# Side-chain changes in a nanobody against an SRPBCC domain protein

Target, an SRPBCC domain-containing protein from Cytophagales (possibly one domain of it): MKTTDDIEKRTLTITRTFDVPRALAWDAWTQPEHIAKWWGPKGMKVSIRKHDFREGGEWEYSMPMPNGQEFMSFGKYSRIVKPELIETSANFVPMTEGVTIVATFADKGDKTDFVFKVIHPTEAYCKQQEDMGFFNGWGSVFEGLSKYLLTLV

Starting nanobody, 123 residues: QVQLVESGGGLVQAGGSLRLSCAASGRTSRINRMGWFRQAPGKERESVAAILLIGGRTHYADSVKGRFTISRDNSKNTVYLQMNSLKPEDTAVYYCAATVPRKGNIFYYDVYWGQGTQVTVSS

Predicted structure:
């Protein structure tokens, strides 16, 4: 039996308000031509290998890193409530594996309240990911997303 | 800051087995993942197997699943690659790698490499 408190202890959450309507923020998260522009740090070139946007569909993006390694993002969508919620398993090899992402988009007129939750398999892994710089890393990515969204208006 | 030393390579006939070892030394407390890569002549280096040092989750390339097993010795900062049912296609230099996160950003990491150990599988 799992409670909300148990899940909360292994969840890291980032919130942002984007200065764009919800439909645009949703499109940026769900259309591969947008994802390729903002996914990952500092606008690194992203290759969309898979993008089957449906419940049960798989996604896979890759990005060559300066150290000669390939950073691989992939998962499977488990729940989609258009235009407000995306839930997916997720892996960001080699740094993060076996997590669940829940992204939510609340309509605020000409703005969007965005919540990004990452549920980890254990409290220990959640703590380790935080200590490795989860907030700084994803925070920087979403700063890039915010700037990208403004280019679309 | 991290040194990796591989051992256990050699010549073996197809169907045989080898066990590779990789001993980590230096500043090993920050390693989050260790793994094995291989590079055959004229080919790109490819991932073979990896283990997360927190939790012990393992990953394998499709070409080695069911034949290779990665494991670790908790007391020694050593990882192993048990290679069974070897094929001539497994012939390569095998490299140990360790991933060390850079402080403060989950997307940035350093990779430390061993010198490599030759595995040759004859028909």
């Amino acid at each position: 039996m799992k409670t909300t408190d148990d899940i909360e202890k292994r969840t890291l959450t980032i919130t942002r308000t984007f200065d764009v309507p919800r439909a645009l923020a949703w499109d940026a998260w769900t259309q591969p031509e947008h994802i390729a522009k903002w996914w990952g740090p500092k606008g690194m070139k992203v290759s969309i290998r898979k993008h089957d946007f449906r419940e049960g569909g798989e996604w896979e993006y890759s990005m060559p890193m300066p150290n000669g390694q390939e950073f691989m993002s992939f998962g499977k969508y488990s729940r989609i409530v258009k235009p407000e919620l995306i839930e997916t398993s997720a892996n960001f090899v080699p740094m993060t594996e076996g997590v669940t992402i829940v992204a939510t988009f609340a309509d605020k007129g000409d703005k969007t309240d965005f919540v990004f939750k990452v549920i980890h398999p254990t409290e220990a892994y959640c703590k380790q990911q935080e200590d490795m710089g989860f907030f700084n890393g994803w925070g920087s990515v979403f700063e890039g997303l915010s700037k990208y969204l403004l280019t679309l208006v | 800051q991290v040194q990796l030393v591989e051992s256990g390579g050699g010549l073996v006939q197809a169907g045989g087995s080898l066990r590779l070892s990789c001993a980590a030394s230096g500043r090993t407390s920050r390693i989050n993942r260790m793994g094995w890569f291989r590079q055959a002549p004229g080919k790109e280096r490819e991932s073979v197997a990896a283990i997360l040092l927190i939790g012990g989750r393992t990953h394998y390339a499709d070409s080695v699943k069911g034949r290779f097993t990665i494991s670790r010795d908790n007391s020694k900062n050593t990882v192993y690659l048990q290679m069974n049912s070897l094929k001539p296609e497994d012939t390569a230099v095998y490299y140990c790698a360790a991933t060390v996160p850079r402080k403060g950003n989950i997307f940035y990491y350093d990779v430390y490499w061993g010198q490599g150990t030759q595995v040759t599988v004859s028909s």

The site combined three parts of the target: a helical stretch from A124 to V141, strand residues from V93 to G98 with the loop residue P94, and a patch from M65 to F71. It offered methionines and aromatic rings alongside polar residues such as the acidic E97. The nanobody approached it with all three binding loops, CDR1, CDR2 and CDR3.

All structures and binding effects described here were computed, not measured. Numbering is sequential along each chain and follows no antibody scheme. Every change was made in the nanobody, and each trial was compared with the parent, the best design up to that point.

## Trial 1: R33→S/F107→G

R33 in CDR1 lay against target P94 and formed a salt bridge with E97. F107 in CDR3 sat among target P41, F71, G137, W138 and V141. Replacing both gave a large predicted loss, and the complex could not be modelled reliably. A charge pair and a hydrophobic anchor had been removed together, so either could have been responsible.

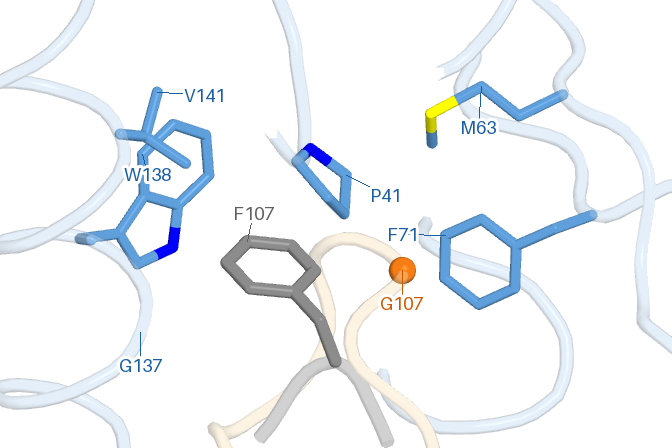
F107→G beside target P41, F71, W138 and V141, with the old side chain in gray, the new residue in orange and the target in blue. Only one of the repeated predictions is pictured each time, with dashes for its possible hydrogen bonds; the discussion ignores those that don't recur across predictions.

## Trial 2: Y109→L

The ring of Y109 in CDR3 rested on target F71, P94 and M95. With leucine there, predicted binding was weaker and the binding geometry was uncertain. Leucine is hydrophobic but lacks tyrosine's flat face and hydroxyl, which suggested that nonpolar character alone was insufficient.

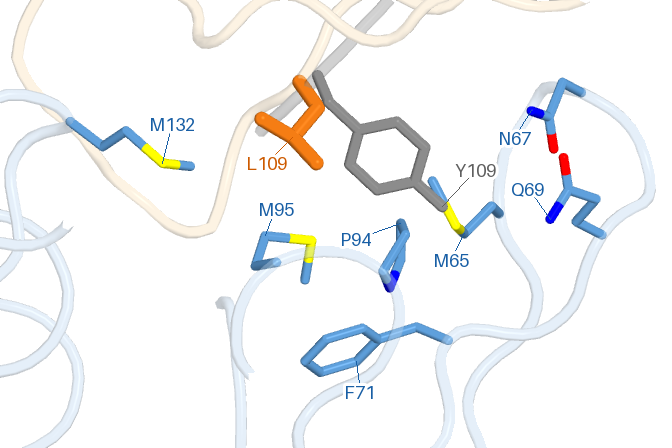
Y109→L with target F71, P94, M95 and nearby residues.

## Trial 3: R33→L/Y108→Q

R33 engaged target P94 and E97, while Y108 in CDR3 contacted target P41. The pair of changes was predicted to destabilize the complex. L33 only grazed target Q69, and Q108 only grazed M95. Nanobody F37, L52 and R57 picked up contacts with target N67, V93 and F74, respectively, but nanobody H59 lost its hydrogen bond to E97. The nanobody appeared to have shifted, perhaps because leucine could not hold the acidic residue.

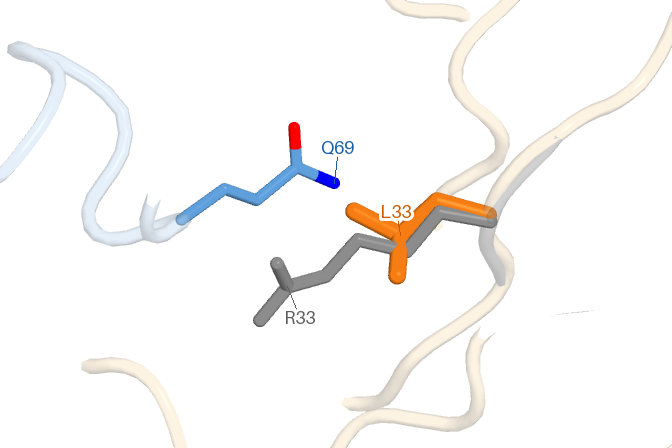
R33→L near target Q69, with the old nanobody laid onto the new pose.

## Trial 4: L52→I/F107→I

L52 in CDR2 leaned on target E97, and F107 occupied the hydrophobic patch around target F71 and W138. Predicted binding was much weaker with the two isoleucines, and no dependable pose emerged. Isoleucine branches close to the backbone and covers less surface than a phenyl ring, so it may have fitted poorly at either position.

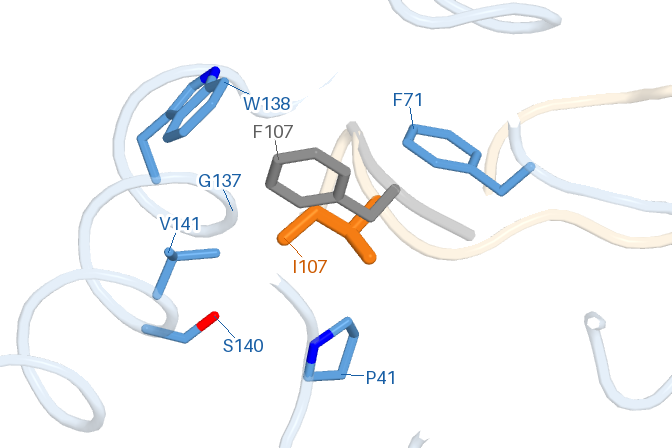
F107→I with target P41, F71, G137, W138, S140 and V141.

## Trial 5: I54→L/Y109→S

I54 in CDR2 met the target helix at Y125 and Q128, and Y109 covered target F71, P94 and M95. The result was a predicted loss. L54 retained only Y125, and S109 only M95. Serine was probably too small to span the surface that tyrosine had covered, although the two changes were not separated.

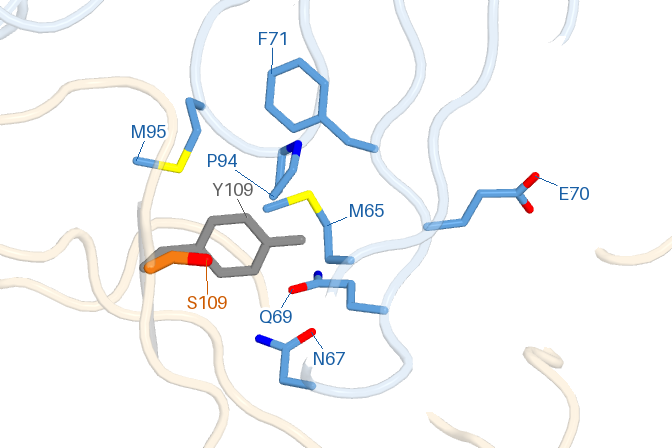
Y109→S with target F71, P94, M95 and their neighbors.

## Trial 6: N32→D/I106→F

N32 in CDR1 brushed target P94, M95, Q128 and M132. I106 in CDR3 nestled against target Q129, M132, G133 and F134, with backbone hydrogen bonds to M132 and G133. The changes were predicted to destabilize the complex severely, and the nanobody could not be placed with confidence. Aspartate may have been unfavorable beside the methionines, or the larger ring may have crowded the helix.

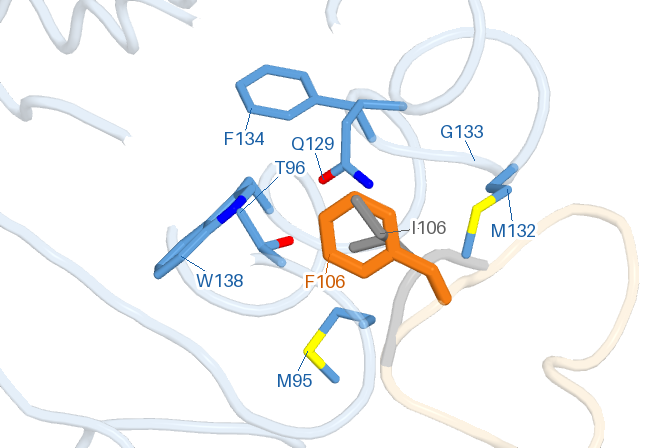
I106→F with target Q129, M132, G133, F134 and surrounding residues.

## Trial 7: I54→L/V111→K

I54 contacted target Y125 and Q128, while V111 in CDR3 lay at the edge of target N67 and Q69. Predicted binding was stronger, and this design became the parent. L54 reached A124 as well as Y125 and Q128, whereas K111 made only slight contact with Q69. Leucine may have followed the helix surface more closely, but it had not made these wider contacts in trial 5, and a contribution from lysine could not be excluded.

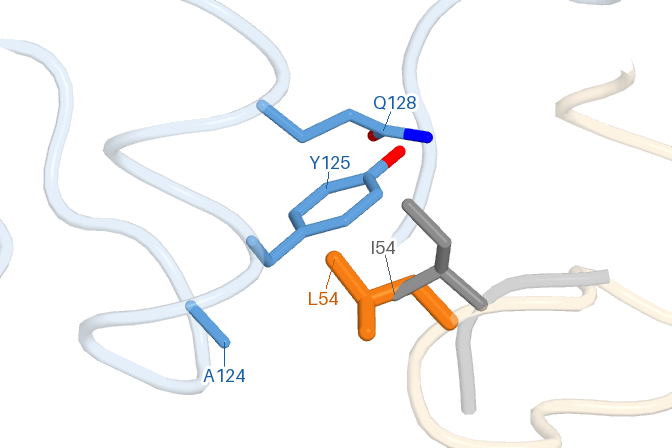
I54→L with target A124, Y125 and Q128.

## Trial 8: R33→A/N105→S

R33 still held target P94 and E97, and N105 in CDR3 lightly touched target M132, G133 and G137. Shortening both side chains produced a predicted loss. A33 had no salt bridge and scarcely reached P94, while S105 kept the same light contacts. New contacts from nanobody L52, R57 and H59 to target P94, E97 and V93 did not compensate. The missing charge pair was a plausible cause, though serine may also have contributed.

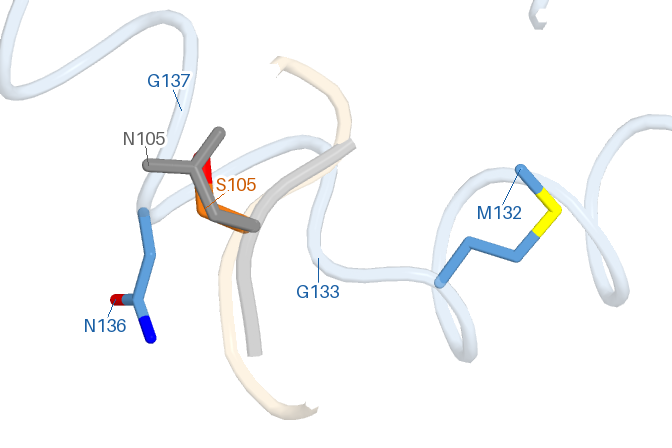
N105→S with target M132, G133, N136 and G137.

## Trial 9: L54→V/Y108→R

L54 lay along target A124, Y125 and Q128, and in this parent Y108 rested on target M65. Predicted binding was essentially unchanged, and the parent was kept. V54 preserved all three helix contacts, R108 only skimmed target M95, and nanobody N32 gained a hydrogen bond to target Q128. Both positions appeared fairly tolerant, unless opposing effects had cancelled.

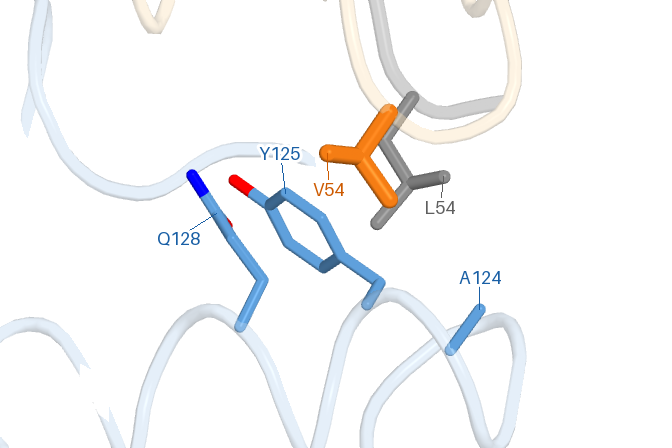
L54→V with target A124, Y125 and Q128.

## Trial 10: N32→L/H59→Y

N32 sat against target M132, while H59 in CDR2 had no consistent target contact in this parent. Together the changes gave a predicted gain, and both were carried forward. L32 contacted both M95 and M132, and Y59 lay against target E97. Leucine plausibly suited the two nonpolar methionines better than an amide did, and tyrosine has a longer reach than histidine. Their separate contributions were unknown.

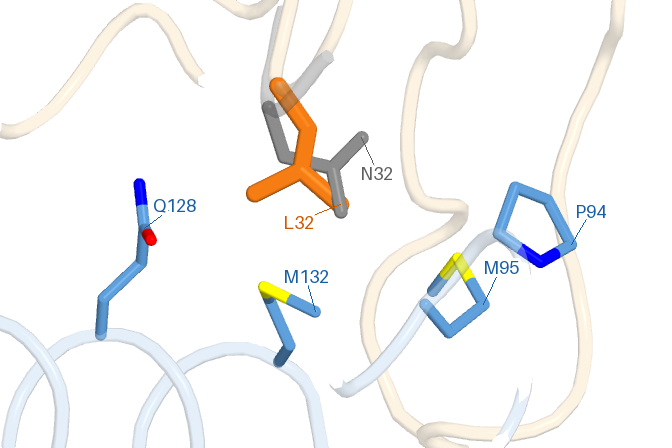
N32→L with target P94, M95, Q128 and M132.

## Trial 11: N105→A

N105 formed a backbone-to-backbone hydrogen bond with target M132. Alanine at this position was predicted to destabilize the complex. That bond survived, but the neighboring I106 lost its backbone bond to target G133, and nanobody Y108 gained a contact with target P41. The asparagine side chain may therefore have helped shape the CDR3 tip, a role that serine in trial 8 might also have filled poorly.

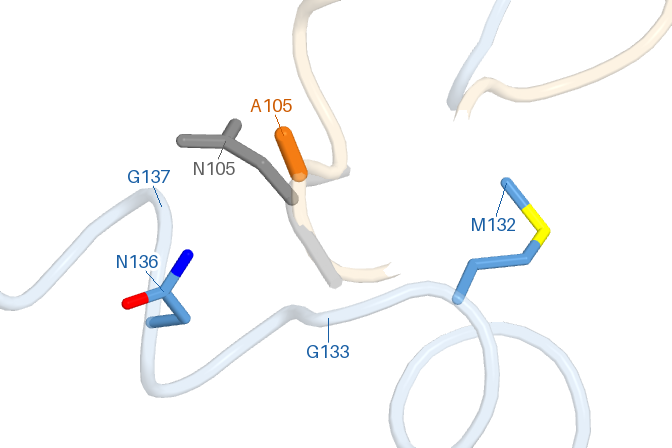
N105→A with target M132, G133, N136 and G137.

## Trial 12: R33→H/Y109→H

R33 contacted target P94 and paired with E97, while Y109 now lay across target Q69, P94 and M95. A large predicted loss followed the introduction of two histidines. H33 kept P94 but not the salt bridge, and H109 kept only M95. Nanobody Y59 and P101 lost their contacts with target E97 and M95, although Y108 gained one with P41. Histidine, being shorter and mostly uncharged, probably reproduced neither arginine's charge nor tyrosine's coverage.

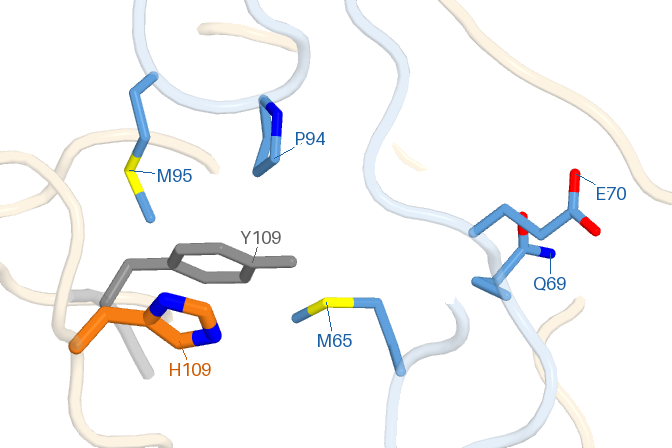
Y109→H with target M65, Q69, E70, P94 and M95.

## Trial 13: R33→K/P101→V

R33 bridged to target E97 beside P94, and P101 in CDR3 sat against target M95 and M132. Predicted binding was far weaker. K33 formed no salt bridge despite its positive charge and hardly met P94, while V101 retained only M132. Nanobody I106 gained a contact with M95, but Y59 lost E97, T99 lost P94, and N105 lost its backbone bond to M132. Lysine may have lacked the reach and geometry of arginine, and removing proline may have loosened CDR3.

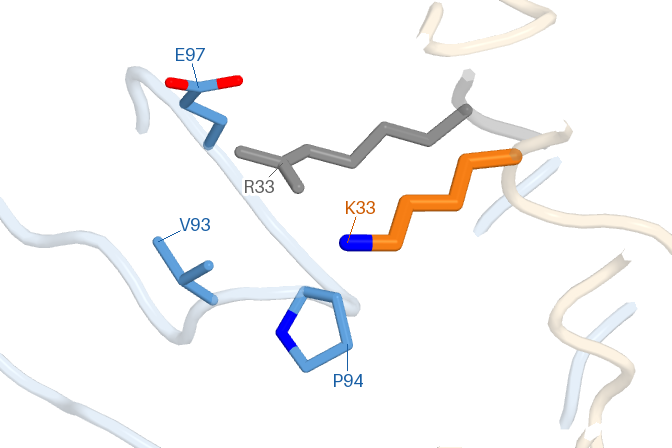
R33→K with target V93, P94 and E97.

## Trial 14: Y109→R

Y109 spanned target Q69, P94 and M95. Arginine alone was predicted to destabilize the complex strongly, leaving no trustworthy pose. A flexible, charged side chain was probably a poor match for the proline and methionine surface. Taken with the leucine, serine and histidine variants, this pointed to a preference for a large aromatic ring.

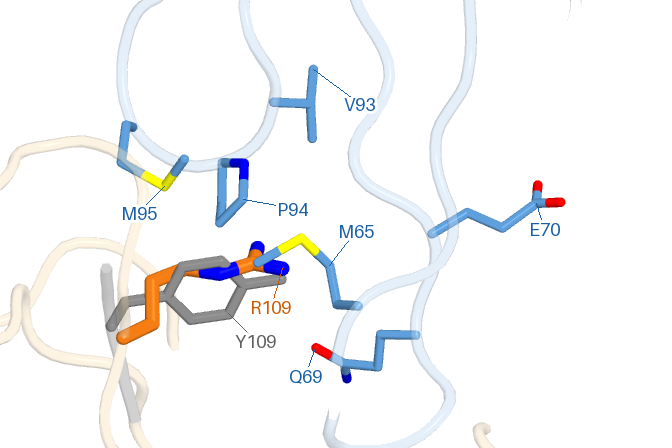
Y109→R with target Q69, P94, M95 and adjacent residues.

## Trial 15: L32→G/R57→K

L32 contacted target M95 and M132, whereas R57 in CDR2 only skirted target E97 and G98. The combination caused a large predicted loss. G32 lost both methionines and made only marginal contact with target Q128, while K57 settled against E97. Loss of hydrophobic packing and a more flexible CDR1 were likely explanations, although the lysine was not tested alone.

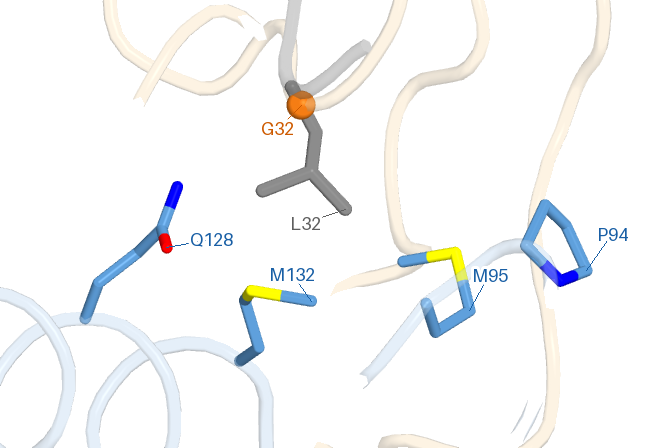
L32→G with target P94, M95, Q128 and M132.

## Trial 16: G55→D

G55 in CDR2 had no persistent contact with the target. Aspartate was predicted to stabilize the complex, and the change was kept. D55 itself only grazed target Y125, but nanobody R57 now contacted Y125 and hydrogen-bonded to the backbone of target E97. The effect thus seemed indirect: aspartate may have stiffened the loop or oriented the nearby arginine.

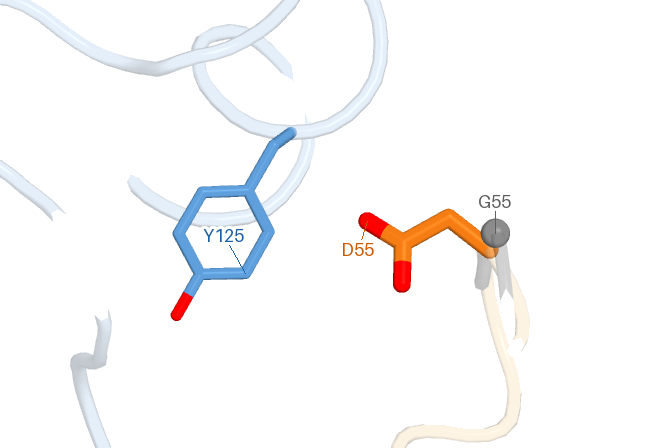
G55→D beside target Y125.

## Final design

The best design came from trial 16 and carried N32→L/I54→L/G55→D/H59→Y/V111→K. Its predicted binding was much stronger than that of the starting nanobody, and its interface was modelled with confidence.

Final sequence: QVQLVESGGGLVQAGGSLRLSCAASGRTSRILRMGWFRQAPGKERESVAAILLLDGRTYYADSVKGRFTISRDNSKNTVYLQMNSLKPEDTAVYYCAATVPRKGNIFYYDKYWGQGTQVTVSS

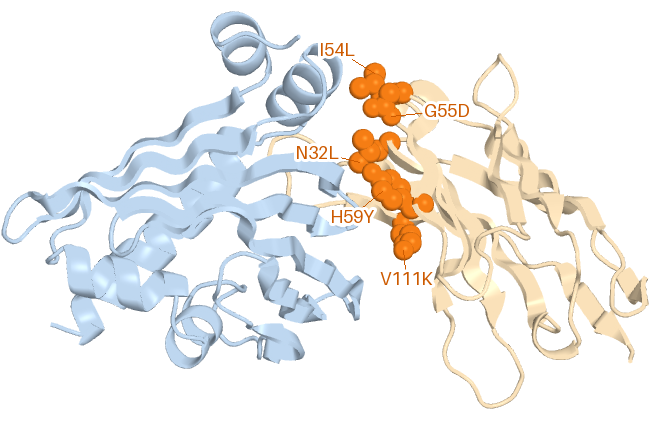
The whole final complex, with the target in pale blue, the nanobody in pale orange and the side chains that differ from the start as orange spheres.

## What the predictions favored

CDR3 carried much of the modelled interface. The clearest preference was for tyrosine at nanobody position 109, which covered target Q69, P94 and M95 and, in the final design, hydrogen-bonded to the E70 backbone. Asparagine was favored over alanine at 105, within a stretch from G104 to I106 whose backbone bonded to target M132, G133 and N136. The predictions also supported keeping aromatic F107 against target F71 and W138, aliphatic I106 against the helix, and P101 against the two methionines, although these were changed only in pairs.

In CDR1, the favored arrangement was a hydrophobic leucine at 32 against target M95 and M132, with arginine at 33 paired with E97. Every design lacking R33 showed a predicted loss, but each also carried a second change. In CDR2, the predictions favored an aliphatic residue at 54 against the target helix, aspartate at 55, and L52, R57 and Y59 around E97. Positions 54 and 108 appeared to leave some room for variation.

The predictions argued against shrinking the aromatic side chains at 107 and 109, placing charge or glycine against the methionines, and disturbing the CDR3 tip. They also gave no support for treating lysine or histidine as a substitute for R33.